The binder covers a patch of a cupin from Dehalogenimonas etheniformans where the face of a beta sheet meets a short helical stretch and nearby loops. Nonpolar side chains lie exposed there among polar and charged ones. All structures and binding effects described here are computed, and none has been measured.

Target sequence: MTNEILHKSFKTPDQTMTPPNTKVEIVKLGDYTFTKYTFQPGWRWSKDIKPIMKTDFDQVPHVAYQISGRMVIKLAQGKEVEVGPDEPNIVPAGHDAWVIGNEPAVYLTVEMGTKG

Starting binder, a 71-residue minibinder: SMKKFLEEMLKIAEENKNDNLKMLDKLSKYIKKQPNLSEEEKKAGKNILLVLHFQGPESGIKYIKELLEEQ

Predicted starting complex, target first:
């Protein structure tokens, strides 16, 4: 890690991806990846993302913050949690998720992505 | 061709398998440098990047290999 303040705007992301009903904007700062997801109303991981990923559930754990909108996160064992604006959340591997209501859900994750 | 595109994607992915941020960056740049990708090649590249981001580098490499087996 450098002796500098690292910063970057999501208005100029390092990567952008648009899976169905989703915008993914990625910013890399040092060893960390900040990812901002915008999910449209009606979005569900098992509907929109699962056909690409070919797993029964989302296997990526999240350290996250709900910026806006509301979602349900459901673990493979059945437990559900509704998350809404201004809510940090930690989600283990093995989950489904979907947007509720008529507003997009905006969701930020942070990962340490460097090996070695 | 699709096969050649996927073979180069796999080569890049395997060369960078120990650094998933670098792998994602290198694969994205390779795709952008290709002047004449078909729509199918563009879709495959996009899906490879998504699998890599969402499921990590081992799953990304496996996904490329599965696509090659379909060629």
């Amino acid at each position: 890690m450098t002796n500098e303040i690292l910063h970057k705007s999501f208005k100029t992301p390092d990567q952008t991806m648009t899976p169905p009903n989703t915008k993914v904007e990625i910013v890399k700062l040092g060893d960390y990846t900040f990812t901002k997801y915008t999910f449209q109303p009606g979005w569900r991981w098992s509907k929109d993302i699962k056909p690409i990923m070919k797993t029964d559930f989302d296997q990526v754990p999240h350290v996250a913050y709900q910026i806006s909108g509301r979602m349900v996160i459901k673990l493979a064992q059945g437990k559900e949690v509704e998350v809404g604006p201004d809510e940090p959340n930690i989600v283990p591997a093995g989950h489904d998720a979907w947007v509720i209501g008529n507003e997009p859900a905006v969701y930020l994750t942070v990962e340490m992505g460097t090996k070695g | 061709s699709m096969k050649k595109f996927l073979e180069e994607m796999l080569k890049i992915a395997e060369e960078n398998k120990n650094d998933n941020l670098k792998m994602l960056d290198k694969l994205s740049k390779y795709i952008k440098k290709q002047p004449n990708l078909s729509e199918e090649e563009k879709k495959a590249g996009k899906n490879i990047l998504l699998v890599l981001h969402f499921q990590g580098p081992e799953s990304g490499i496996k996904y490329i290999k599965e696509l090659l087996e379909e060629q």

At the start, the binder's third helix supplies most of the contacts, joined by the second. Every mutation is in the binder, and each variant is built on and compared with the baseline, the best design up to that point.

What happens with N47->D and F54->Y, both in helix 3?

Prediction: Binding is essentially unchanged, so the baseline stays. D47 rests on target I52 as the asparagine did. The ring at 54 keeps target M53 and trades target Y37 for V60, but its new hydroxyl makes no hydrogen bond with the target. Binder L50 loses target M17.

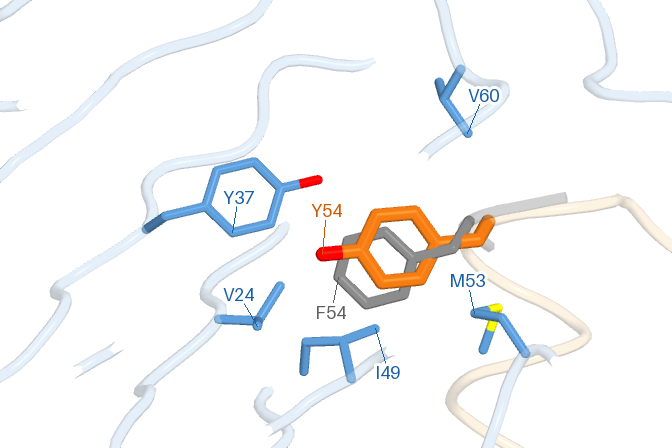
F54->Y near target Y37, M53 and V60, with the old side chain gray, the new one orange and target residues blue. In every panel, a dashed line is a polar contact in that particular model; a bond that most other predictions lack is treated as absent in the text.

How does L21->I in helix 2 fare alongside F54->H?

Prediction: The pair is tolerated, with no gain, and is not kept. I21 still lies against target K28. H54 gives up target Y37, retains M53, reaches V60 and hydrogen-bonds to D58, so a polar bond may be offsetting lost aromatic packing.

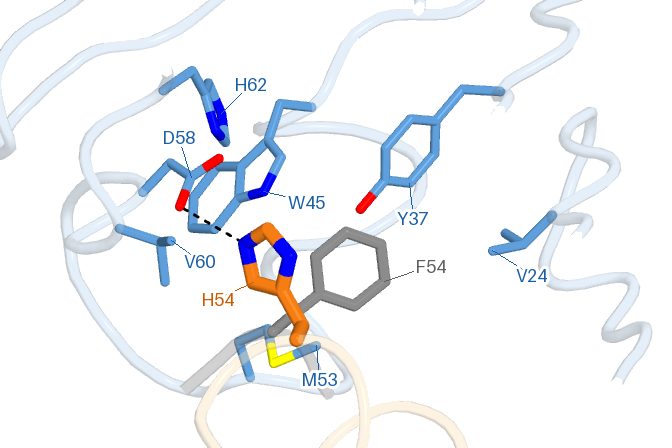
F54->H among target Y37, M53, D58 and V60.

What about the helix 3 neighbors L50->N and V51->L?

Prediction: This variant is less likely to bind, by the model, and cannot be placed reliably. In the baseline, L50 covers target M17, P19 and I52, while V51 meets target M53. Asparagine probably suits that oily patch poorly, though the bulkier L51 may contribute.

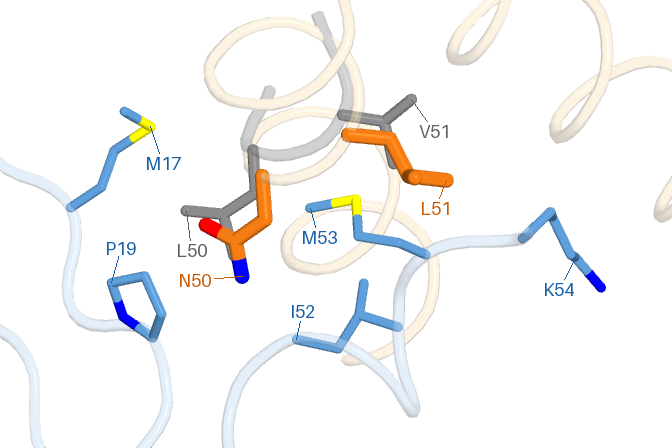
L50->N and V51->L with target M17, P19, I52 and M53.

What follows from L21->K, L49->I and L50->A?

Prediction: Computed binding goes down, and the binder's position becomes uncertain. Alanine would cover less of the nonpolar patch under L50, and K21 would put a positive charge beside target K28. L49 only grazed target M17, making it a less obvious cause.

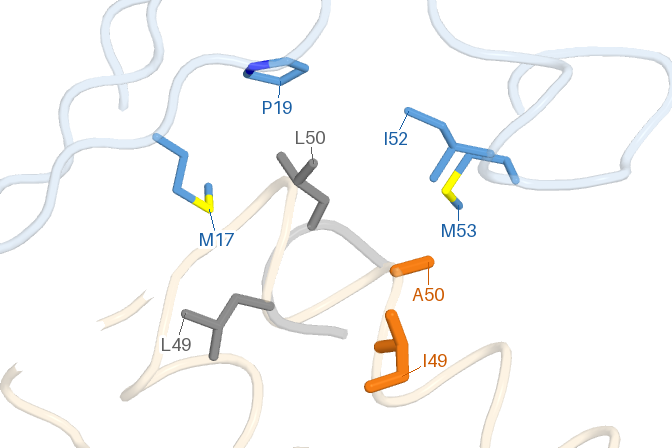
L50->A and L49->I beside target M17, P19, I52 and M53.

How do K46->R, F54->I and Q55->F act together in helix 3?

Prediction: They are damaging, leaving no dependable model of the complex. K46 had no lasting contact. The other mutations remove the ring lying against target Y37 and M53 and the amide bonded to the backbone of target M53, and either loss could matter.

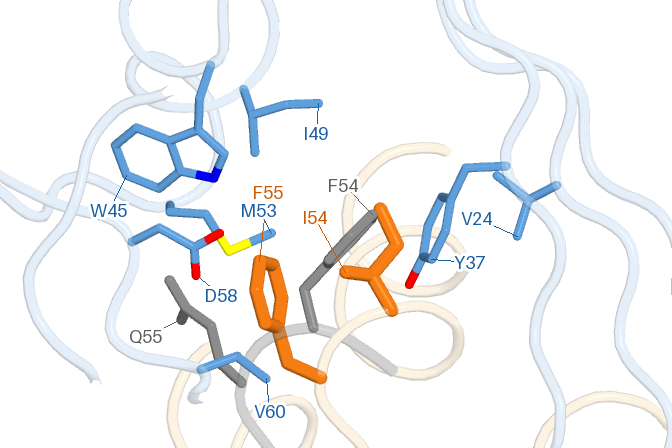
F54->I and Q55->F near target Y37, M53 and V60.

What if K46->H and H53->E are combined with Y63->E in helix 4?

Prediction: Binding comes out about level, and the baseline stands. Binder H53 had rested on target M17 and I26, while Y63 only brushed target I52 and K54. The variant's placement is unreliable, so this is weak evidence that either ring is dispensable.

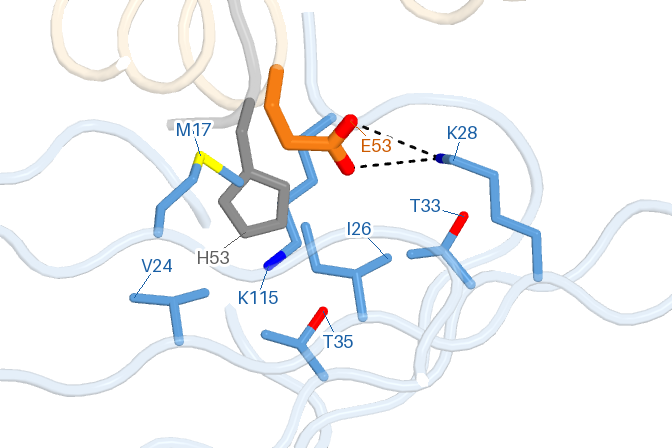
H53->E facing target M17, I26 and K28.

What is the effect of S28->K in helix 2 with Y63->D?

Prediction: Binding is improved, and both mutations enter the baseline. Binder S28 hydrogen-bonded to target Q15, whereas the longer lysine bonds to the backbone of target T16. D63 makes no lasting contact, and binder V51 gains target I52. The credit cannot be divided between the mutations.

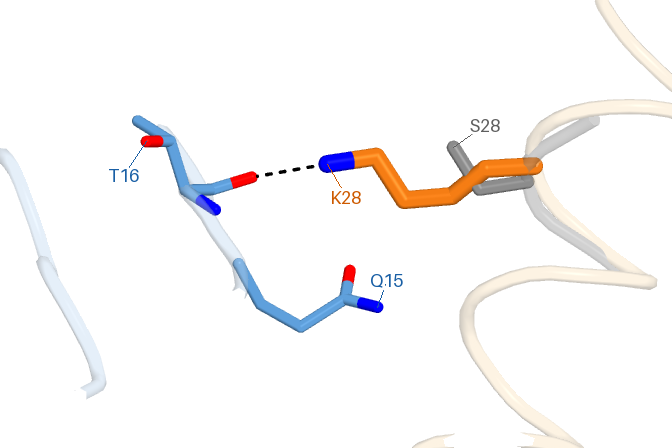
S28->K by target Q15 and T16, with the old binder laid onto the new pose.

How does the design respond to L21->I with L50->G?

Prediction: Computed binding falls sharply, with no trustworthy placement, and the variant is dropped. L21 lay against target Q15 and K28, but isoleucine there was tolerated earlier. Suspicion falls on glycine, which strips away the side chain covering target M17, P19 and I52 and tends to loosen helices.

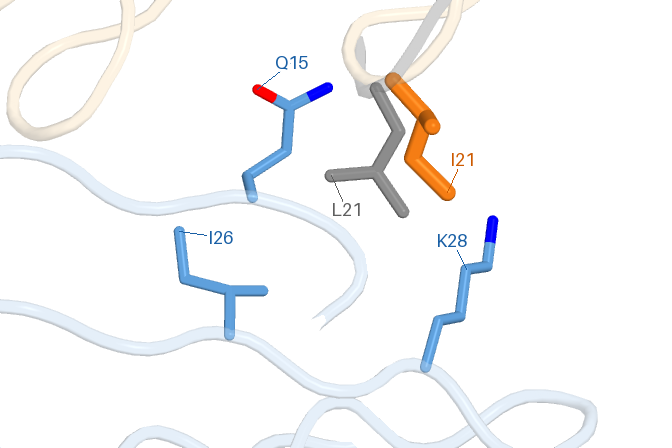
L21->I near target Q15, I26 and K28, with the variant laid onto the earlier design's pose.

What comes of K28->S together with N47->D?

Prediction: The pair is advantageous and is carried forward. The restored serine gives up the bond to target T16 and only skims Q15, so the lysine was evidently not essential. D47 keeps target I52, and binder L50 extends to target M53, perhaps reflecting a snugger seat for helix 3.

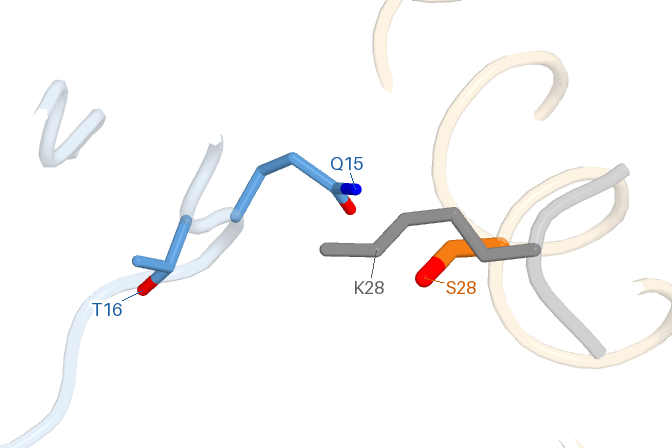
K28->S next to target Q15 and T16.

What do L50->N and V51->S do?

Prediction: Binding is greatly reduced, and no convincing complex emerges. L50 covered target M17, P19, I52 and M53, with V51 sharing the last two. Small polar side chains would probably pay to shed their water here without replacing that hydrophobic packing.

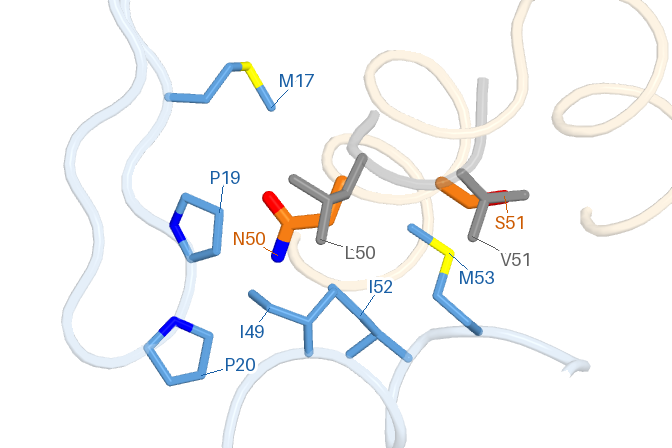
L50->N and V51->S against target M17, P19, I52 and M53.

Where do D47->F, L49->M and F54->I leave the design?

Prediction: It is much less likely to bind, by the model, and its placement is unresolved. D47 touched target I52, L49 was marginal, and F54 packed against target Y37, M53 and V60. Isoleucine at 54 again accompanies a decline, hinting that a flat ring fits better than a branched chain.

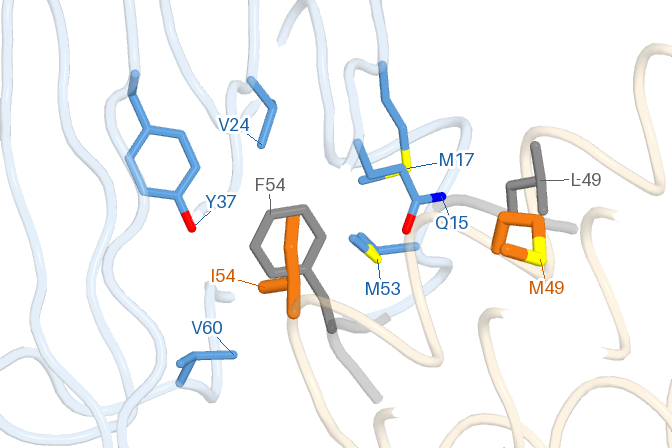
F54->I and L49->M with target M17, Y37, M53 and V60.

What about K17->D, in a binder loop, with D47->N?

Prediction: Computed binding goes down, so neither is kept. Position 17 has no lasting target contact either way, and N47 still meets target I52. Binder L50 loses target M53, the contact that arrived with D47. This suggests aspartate helps in this setting, although K17->D clouds the comparison.

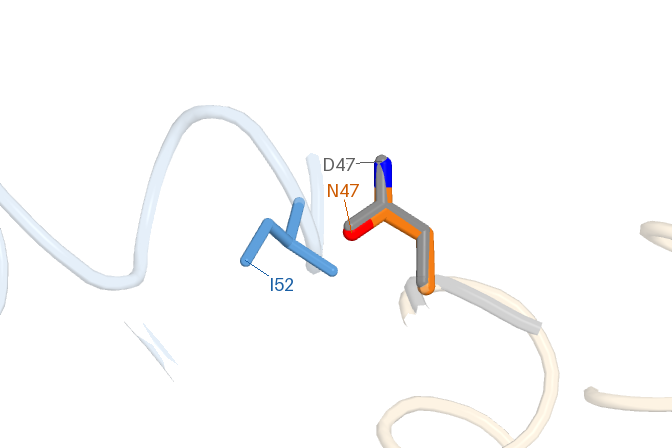
D47->N beside target I52.

How do H53->A and F54->Y combine with E58->R in helix 4?

Prediction: Binding is improved, and all three join the baseline. A53 keeps target M17 but releases I26. Y54 retains the phenylalanine's partners, adds hydrogen bonds to target D58 and H62, and bonds through its backbone to target K115. Binder R58, where glutamate had no lasting contact, forms a backbone-to-backbone bond with target G116. Binder P57 gains target K115, while Q55 loses its hydrogen bond.

Tyrosine brought no gain earlier, so the smaller neighbor at 53 or the new helix 4 contacts may be what lets its hydroxyl find partners.

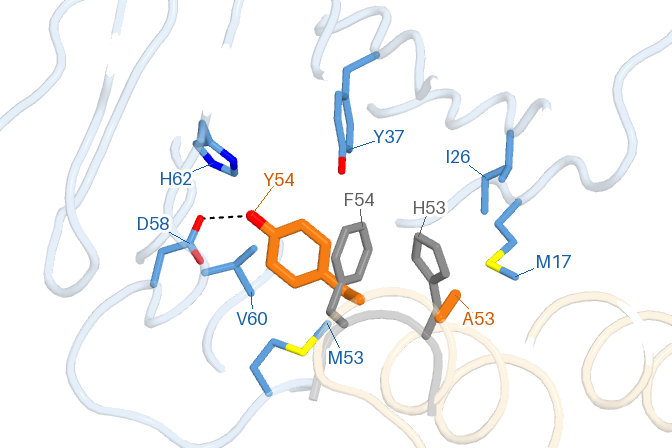
F54->Y and H53->A among target M17, Y37, M53, D58 and H62.

What happens in helix 2 with L24->A and S28->K?

Prediction: The pair is severely damaging and is discarded. L24 packed against target Q15 and M17, which alanine cannot hold. Binder K28 merely grazes target D14 and Q15, replacing the serine's hydrogen bond to Q15. Since this lysine once featured in an improvement, the missing leucine is the likelier cause.

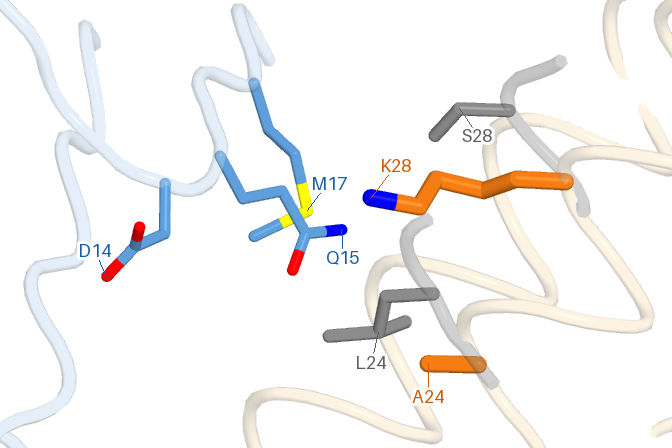
L24->A and S28->K opposite target D14, Q15 and M17.

What results from N20->Y and L27->G, also in helix 2?

Prediction: Computed binding goes up, making this the new baseline. N20 hardly reached target T114 and K115, whereas Y20 packs against target K28 and K115. An aromatic face suits the long carbon stems of lysines, which plausibly outweighs binder V51 losing target I52. Position 27 stays out of steady contact, leaving glycine's role unclear.

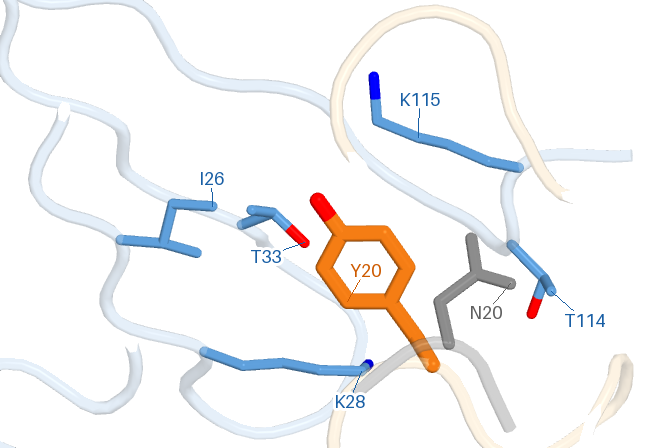
N20->Y near target I26, K28 and K115.

How does K46->Y fare with Y54->Q?

Prediction: Binding is strongly reduced, and the baseline holds. Position 46 still has no lasting contact. Q54 hydrogen-bonds to target Y37 and keeps M53 and the backbone bond to K115, but loses D58, V60 and H62. The binder shifts and sheds helix 2 contacts, suggesting that a flexible amide cannot anchor it as the ring does.

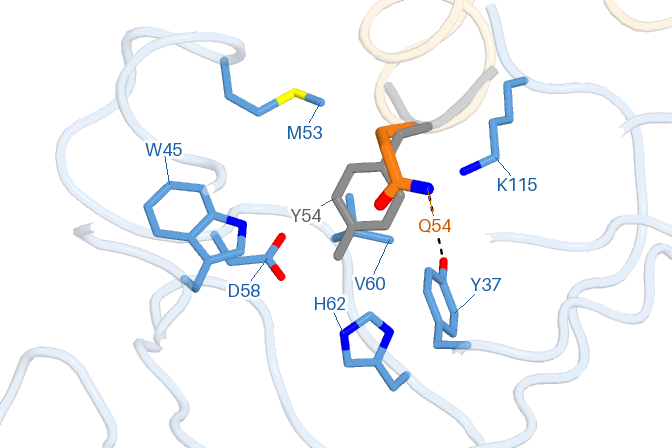
Y54->Q among target Y37, M53, D58, V60 and H62.

What is the outcome of L21->I with D63->S?

Prediction: The variant is less likely to bind, by the model, and is set aside. I21 keeps target D14 and K28, but binder Y20 loses target K28, and S63 lacks the aspartate's faint touch on target I52. These small differences do not clearly explain the decline.

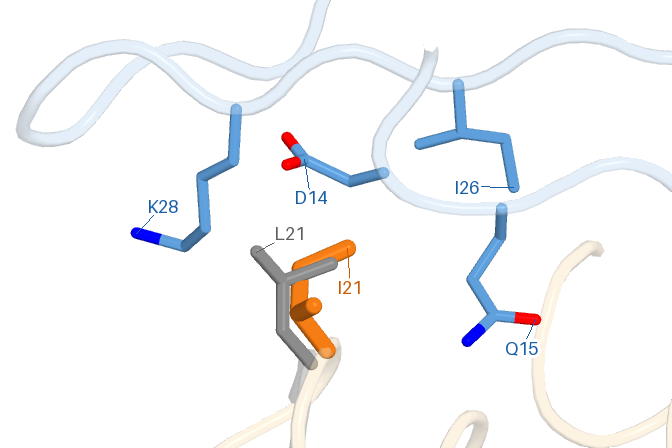
L21->I beside target D14 and K28.

What do Y20->F and R58->P bring?

Prediction: Computed binding drops steeply, so both are rejected. F20 rests on target I26 instead of K28 and K115. P58 still touches target G116, but the backbone hydrogen bond is gone, plausibly because proline has no amide hydrogen to donate. Binder P57 loses G116 too. Either mutation could be responsible.

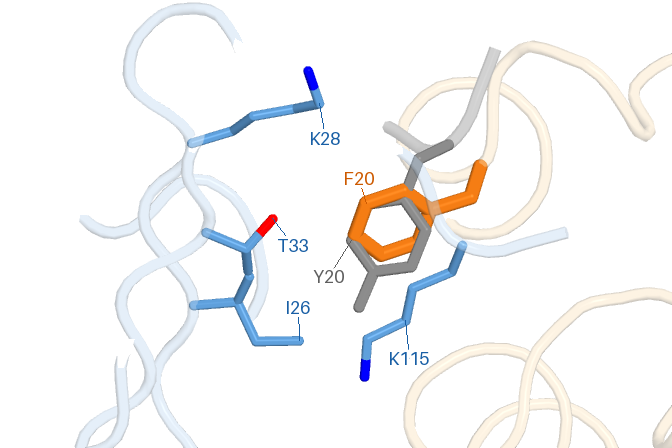
Y20->F near target I26, K28 and K115.

And L24->A together with Y54->F?

Prediction: Binding is reduced by a wide margin, and the baseline remains. A24 scarcely reaches target Q15 and M17. F54 keeps target Y37 and M53 and gains V24, but loses V60 and, lacking a hydroxyl, the bonds to D58 and H62. Its backbone bond to target K115 also disappears. Both mutations probably contribute.

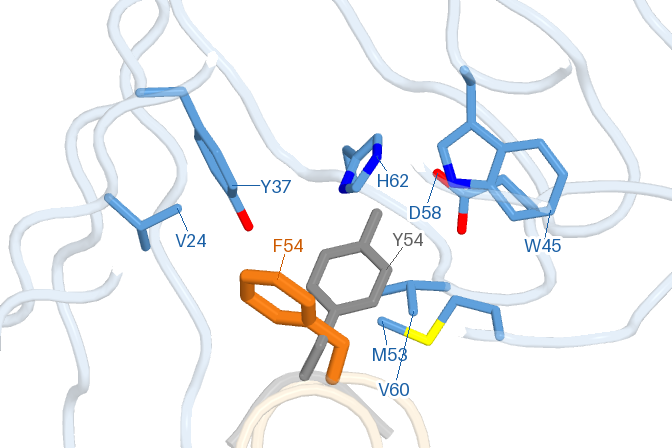
Y54->F among target V24, Y37, M53, D58 and H62.

The best design overall carries N20->Y, L27->G, N47->D, H53->A, F54->Y, E58->R and Y63->D. Its predicted binding is far better than the starting binder's, and its interface is modelled with confidence.

Final sequence: SMKKFLEEMLKIAEENKNDYLKMLDKGSKYIKKQPNLSEEEKKAGKDILLVLAYQGPRSGIKDIKELLEEQ

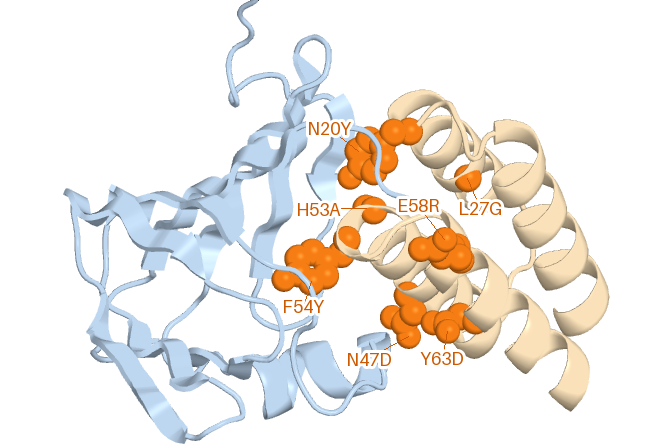
The whole final complex, with the target pale blue, the binder pale orange and side chains that differ from the start as orange spheres.

What does this target want from a binder?

The predictions favor a hydrophobic center, with binder L50 and V51 covering the patch around target P19, I52 and M53. Beside it they favor tyrosine at 54, its ring against target Y37, M53 and V60 and its hydroxyl bonded to target D58 and H62. That arrangement appears together with a small alanine at 53 and with binder P57 and R58 against the target's terminal K115 and G116.

On helix 2, the preferred side chains are tyrosine at 20 against target K28 and K115, leucine at 21 against target D14 and K28, and leucine at 24 over target Q15 and M17. Aspartates at binder 47 and 63 accompany gains, though their contacts say little about why.

The predictions argue against small or polar residues at binder 50, alanine at 24, isoleucine or glutamine at 54, proline at 58, and removing either tyrosine's hydroxyl from the final design. Because every variant combines mutations, these preferences are inferences, firmest where they recur at positions 24, 50 and 54.